# A minibinder against a helical face of a MerR family regulator

The surface covered by this 93-residue minibinder was a largely helical face of a MerR family transcriptional regulator from Burkholderiales. It consisted of a leucine-rich strip bordered by charged side chains, with a short acidic loop near one end. All structures and binding effects described here were inferred by computation, and none was observed experimentally.

Target sequence: MSTHFYTPPDVLEAQALSLEELARACRMDSHWVIERVSTGILQCDAGCDAQNLSAHTSWRFSTHTVIRARRIADLERIFDADPQLAALTADLMEEVRQLRKQIKA

Starting binder: SRRRRLRRLLIIRIRLRLREFRRYFFRQGYFDEETFDSYTSKVIELAAEDDEDAMREFVDKIAEDATTPQDRNFAKFLKILVYALTEDEEEED

Structure prediction before any mutation:
């Protein structure tokens, strides 16, 4: 039985997004995504050859990364938050969400 | 009692995360650890009381009084913390 967040480490899950799709989902441009990947704030989940960093068309992003990226983008947009602060906050929000779901059961 | 248990768990998790935020602010040149601890503790106290309006009022006043770039950045963080603690019913599942 699979979950949305745990997939085999095959090349790509069926729901994986490209660079442009992730940027659209975040309501940001592709440069925003490239920068957050280069600084380690976002993980490129597949297609990220270290020797060919300009091959952005091969990049793929898991559902977990998409959700996290959207939160980061929202925090940056709403609060003009520094990207590292937004990333720390997104991690807190995910923990809060998980705790609330555990209690609602 | 489930509500009381959730509140305790949230406070524990938030306190663990605050160490990471404190480190972030230290790297940004914000060295006033006493104010950091006092103000974040107040936000957590109000969150435990489920007093959303009081949380916003408290952080809005801090933002209005901020005069240095470091204080303004810290006030921004407090607003973000309130947002993270209060968004549970409208936007995220």
């Amino acid at each position: 039985m699979s979950t949305h967040f745990y997939t085999p480490p095959d090349v790509l899950e069926a729901q994986a997004l490209s660079l442009e799709e992730l940027a659209r989902a975040c309501r940001m441009d592709s440069h925003w995504v490239i920068e957050r990947v280069s600084t380690g704030i976002l993980q490129c989940d597949a297609g990220c050859d270290a020797q060919n960093l300009s091959a952005h068309t091969s990049w793929r992003f898991s559902t977990h990364t998409v959700i996290r990226a959207r939160r980061i983008a929202d925090l940056e947009r709403i609060f003009d938050a520094d990207p590292q602060l937004a990333a720390l906050t997104a991690d807190l929000m995910e923990e809060v969400r998980q705790l609330r779901k555990q209690i609602k059961a | 009692s489930r509500r009381r248990r959730l509140r305790r768990l949230l406070i524990i998790r938030i306190r663990l995360r605050l160490r990471e935020f404190r480190r972030y602010f230290f790297r940004q040149g914000y060295f006033d650890e006493e104010t950091f601890d006092s103000y974040t503790s107040k936000v957590i106290e109000l969150a435990a009381e489920d007093d959303e309006d009081a949380m916003r009022e408290f952080v809005d006043k801090i933002a209005e009084d901020a005069t240095t770039p470091q204080d303004r950045n810290f006030a921004k963080f407090l607003k973000i913390l309130v947002y993270a603690l209060t968004e549970d019913e409208e936007e995220e599942d």

The binder met this face mainly through helices 1 and 4. Each mutant was made from, and compared with, the best design up to that point, called the working design.

## The acidic loop and the edges of the strip

K76A, in binder helix 4, gave a predicted loss and was dropped. Lys76 had rested against target Phe79 and Asp80 and hydrogen-bonded to the Asp80 backbone. Alanine kept only the Phe79 contact, suggesting that the long, polar reach to the loop mattered.

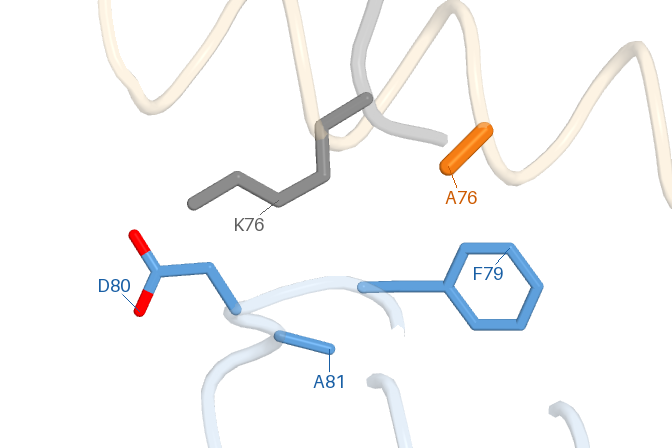
K76A is shown with the old side chain in gray, the new one in orange, and target Phe79, Asp80 and Ala81 in blue. Dashes in these pictures mark polar contacts in a single prediction; a bond that most other predictions lack is treated as absent in the text.

E20R, in helix 1, was superior by the score and entered the working design. Glutamate had only grazed target Leu88, whereas arginine lay against it. Its long aliphatic stem probably covered the leucine better, and a positive charge may have suited the neighborhood of target Asp91. Contacts also shifted elsewhere, with binder Tyr83 reaching target Ile78 and binder Leu6 leaving target Leu99 and Arg100.

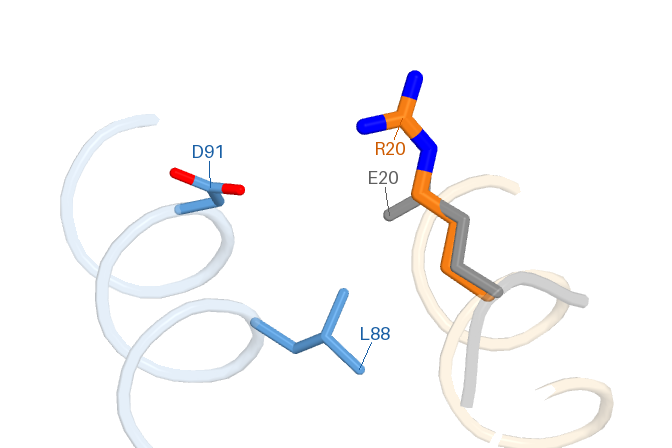
E20R is shown beside target Leu88 and Asp91.

R3Y, near the start of helix 1, left predicted binding about the same and was not kept. Arg3 had made no consistent contact, and tyrosine settled against target Ile103. Extra packing at this edge apparently added little.

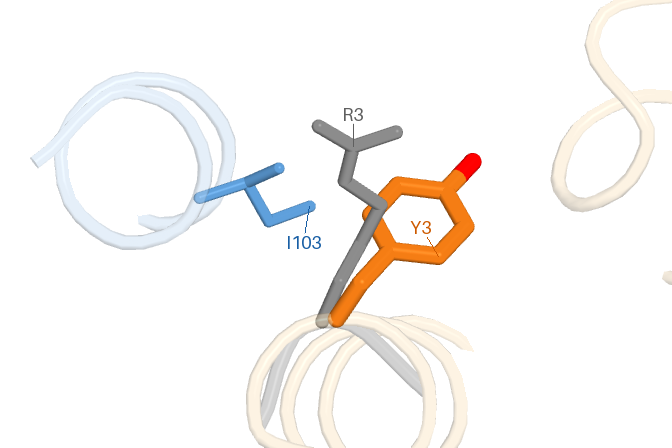
R3Y appears with target Ile103.

L6P was likewise level by the score, so Leu6 stayed. Both side chains touched target Ile103, although binder Glu89 lost its contact with target Arg97. Proline usually disturbs a helix, but may have been tolerated this close to the start of one.

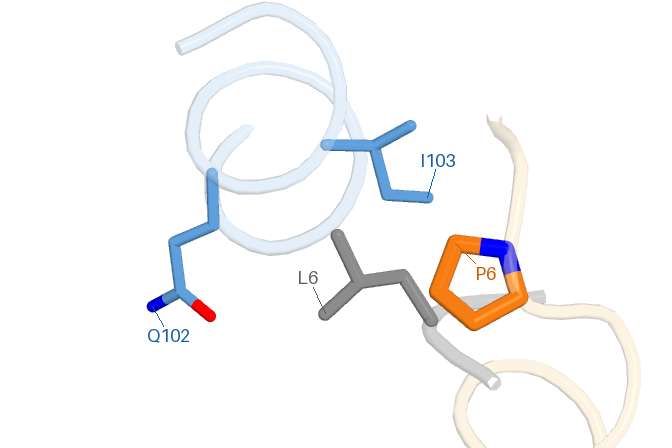
L6P is drawn next to target Gln102 and Ile103.

## The hydrophobic center and its borders

F77Y, in helix 4, was expected to make a weaker binder and was discarded. Either ring only brushed target Leu85, and the mutant even gained packing elsewhere, so the contacts did not explain the loss. One possibility is that the added hydroxyl fitted poorly within the binder.

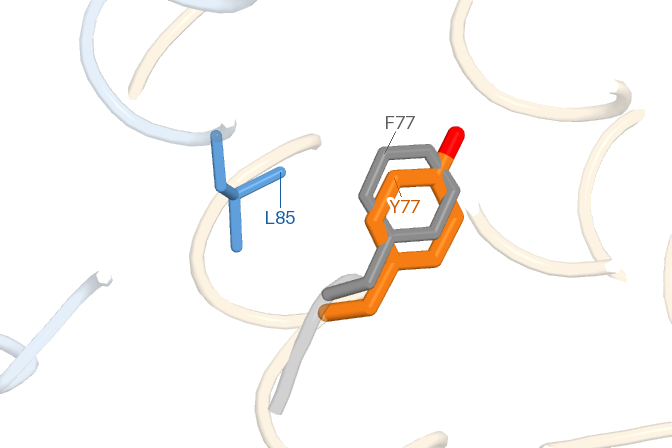
F77Y is shown near target Leu85.

F21Y, in helix 1, brought a large predicted loss. Phe21 had nestled among target Leu85, Leu88, Thr89 and Leu92. Tyrosine retained the first two contacts and formed hydrogen bonds to Thr89 and the backbones of Leu88 and Thr89, but no longer packed against Thr89 or Leu92. Those bonds apparently could not repay the cost of putting a hydroxyl in a mostly nonpolar site, and Phe21 stayed.

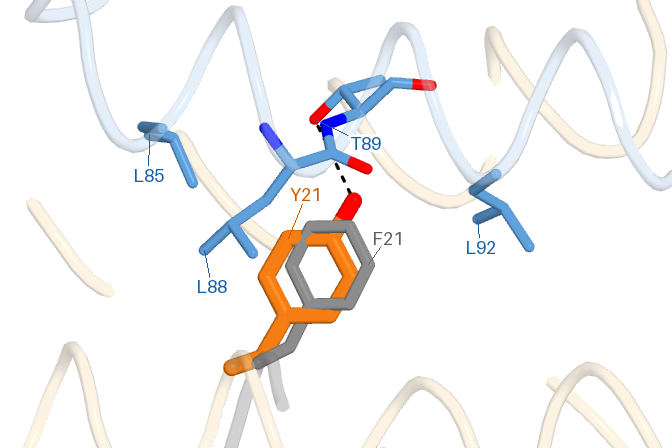
F21Y is drawn among target Leu85, Leu88, Thr89 and Leu92.

E87W, in the loop after helix 4, made no appreciable predicted difference and was set aside. Tryptophan preserved the glutamate's contact with target Met93, reached target Arg71 and added a backbone hydrogen bond to target Arg100. Meanwhile, binder Ala84 exchanged target Met93 for Leu92. The added contacts may have been too peripheral to help.

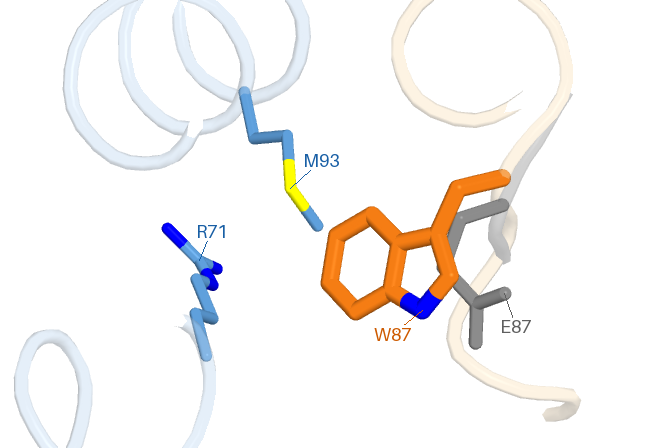
E87W appears alongside target Arg71 and Met93.

F21M was inferior by the score and was not adopted. Of the target residues that had surrounded the ring, methionine held only Leu88, which binder Arg20 no longer touched. Together with the tyrosine mutant, this suggested that the site favored both aromatic bulk and a nonpolar tip.

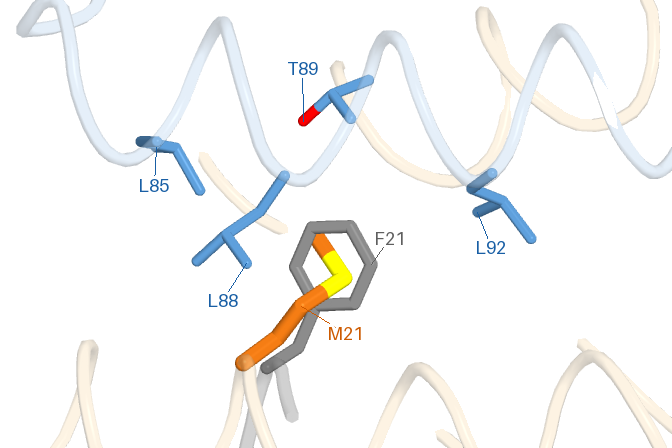
F21M is shown with target Leu85, Leu88, Thr89 and Leu92.

With K76L, the design was expected to be a much weaker binder, and lysine was retained. Leucine leaned on target Phe79 but gave up the hydrogen bond to the target's Asp80 backbone. Both alanine and leucine had now removed that bond and fared worse, so hydrophobic contact seemed a poor replacement for it.

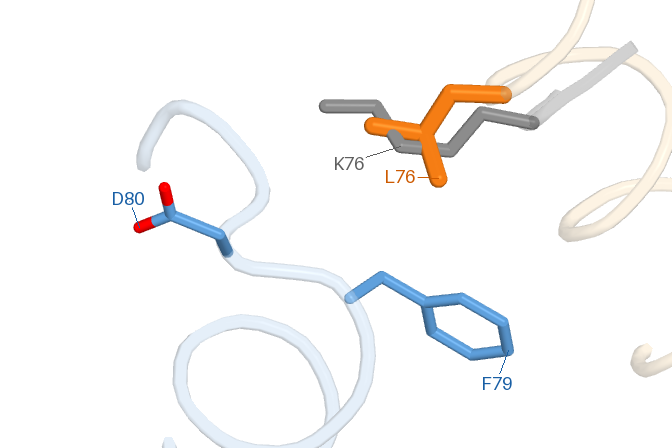
K76L is drawn beside target Phe79 and Asp80.

Y24V, in helix 1, produced a large predicted loss and was rejected. Tyr24 had hydrogen-bonded to target Asp82 while lying across Asp82, Gln84, Leu85 and Leu88. Valine scarcely reached Leu88, and the salt bridge from binder Arg13 to target Glu95 also disappeared. Tyrosine probably suited this boundary by offering a ring to the leucines and a hydroxyl to the loop, although this mutant could not separate the two roles.

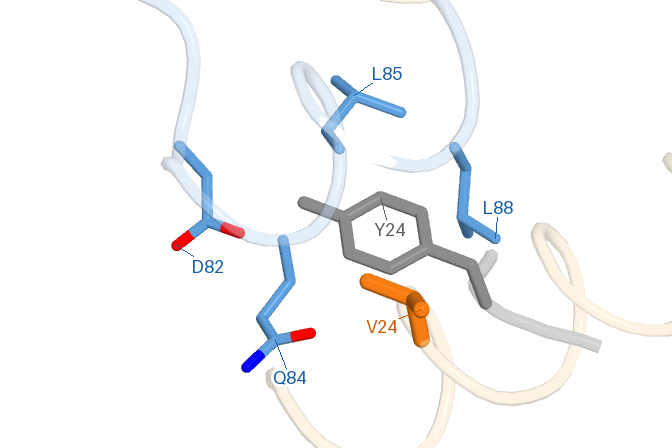
Y24V appears with target Asp82, Gln84, Leu85 and Leu88.

## Around the target's Arg100

A47S, in helix 2, yielded a predicted gain and joined E20R in the working design. Ala47 had lacked any stable target contact, and serine made only glancing contact with target Arg100. Binder Arg3 also gained packing against target Ile103. A small polar group may have suited the arginine's surroundings, but these contacts did not establish the cause.

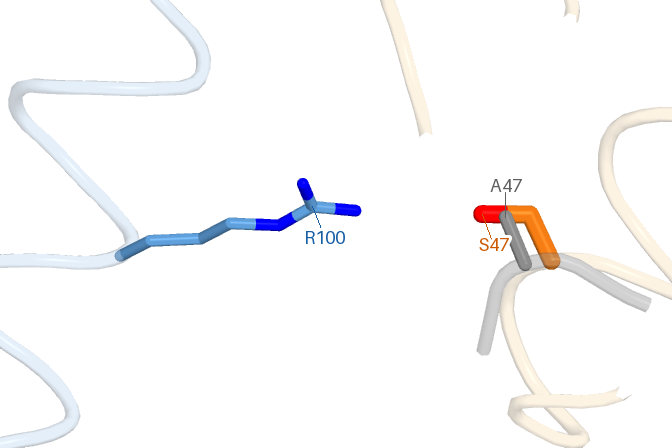
A47S is shown near target Arg100.

L85M, in binder helix 4, was far inferior by the score and was dropped. Binder Leu85 had made a backbone hydrogen bond to target Arg100, which methionine merely skimmed. Binder Glu89 switched its salt bridge from target Arg71 to Arg100, and binder Arg2 lost its hydrogen bond to the target's Gln102 backbone.

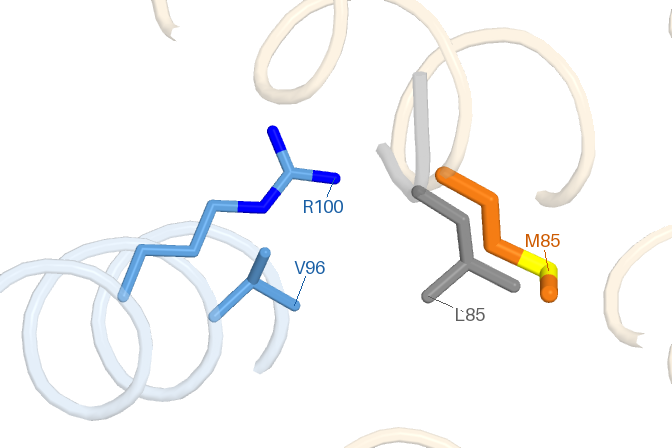
L85M is drawn with target Val96 and Arg100.

L85N also gave a large predicted loss and was discarded. Asparagine kept the backbone bond to target Arg100, so losing that bond could not explain both mutants. Binder Arg2 again let go of target Gln102, and binder Arg3 and Leu6 lost packing on target Ile103 and Gln102, respectively. The leucine's shape may have helped hold the binder's helices in position.

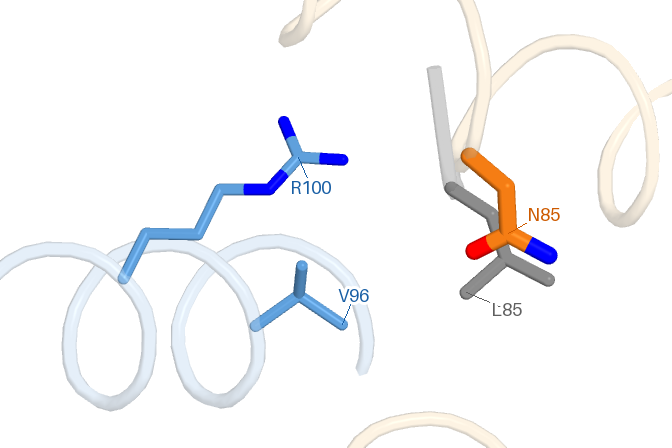
L85N appears beside target Val96 and Arg100.

## Charged positions around and beyond the interface

E57R, in helix 3, was neutral by the score and was not carried forward. Neither side chain made a lasting target contact, which probably explained why even a charge reversal had little effect.

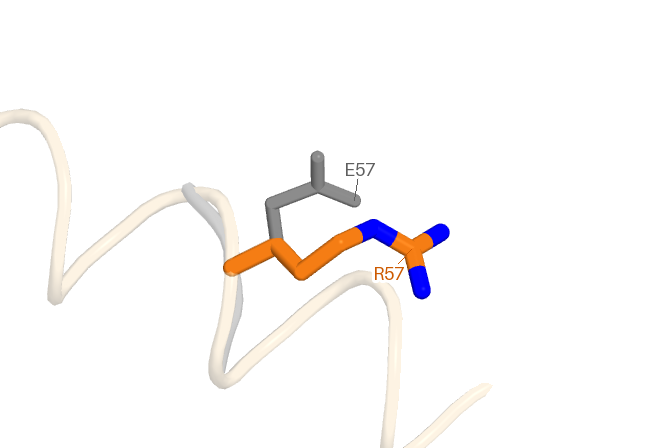
E57R is shown with no target residue close enough to be drawn.

R13H, in helix 1, was expected to bind more weakly, so Arg13 remained. Both residues lay against target Glu95 and Leu99, but histidine replaced the salt bridge to Glu95 with a hydrogen bond. The start of helix 1 also lost contacts with target Gln102 and Ile103. A shorter, mostly uncharged side chain was probably a poorer partner for the glutamate.

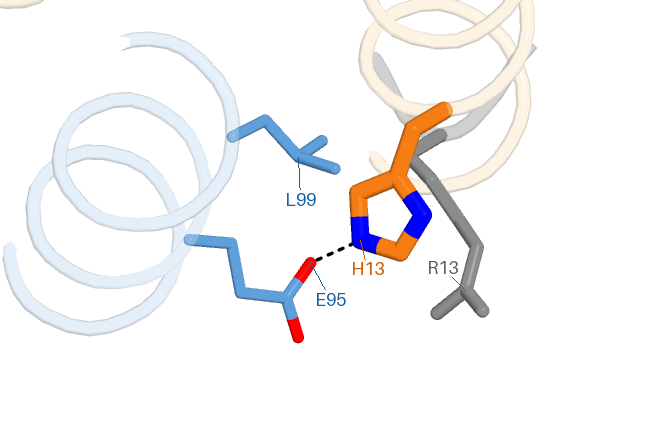
R13H is drawn next to target Glu95 and Leu99.

E89I, in the binder's terminal loop, brought neither a predicted gain nor a loss and was not kept. Glu89 had formed a salt bridge with target Arg71 and rested on target Arg97, while isoleucine touched both only lightly. That salt bridge appeared dispensable, perhaps because the loop was mobile and exposed to water.

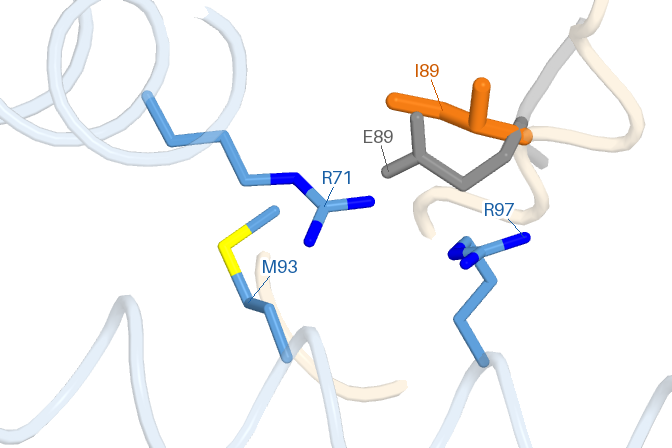
E89I appears with target Arg71, Met93 and Arg97.

## The interface as a whole

The best design overall was E20R+A47S, which was expected to be a much stronger binder than the starting sequence. Its interface was predicted with confidence.

Final binder: SRRRRLRRLLIIRIRLRLRRFRRYFFRQGYFDEETFDSYTSKVIELSAEDDEDAMREFVDKIAEDATTPQDRNFAKFLKILVYALTEDEEEED

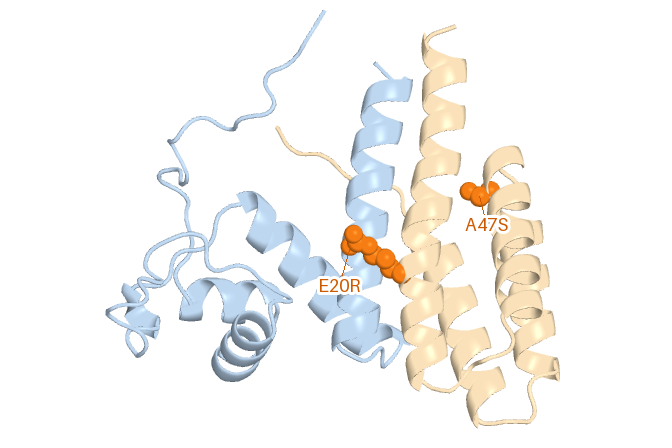
The final complex is shown with the target in pale blue, the binder in pale orange, and the side chains that differ from the start as orange spheres.

At the center, the predictions favored two aromatic residues on binder helix 1: a nonpolar Phe21 among the target's leucines, and Tyr24 spanning the leucine strip and target Asp82. Binder Leu10, Ile14, Ile80 and Tyr83 covered more of the hydrophobic face, although none was substituted.

Around that center, the predictions favored long, positive binder side chains: Lys76 reaching the target's Asp80 backbone, Arg13 pairing with target Glu95, and Arg20 lying over target Leu88. They also preferred binder Ser47, Phe77 and Leu85, for reasons that direct contacts left unclear. The substitutions tried at binder positions 3, 6, 57, 87 and 89 made little difference.

By these predictions, the changes to avoid in the binder were adding a hydroxyl to Phe21 or Phe77, removing the ring at position 21 or 24, giving up the charged reach of Arg13 or Lys76, and replacing Leu85, even with a residue as similar as methionine.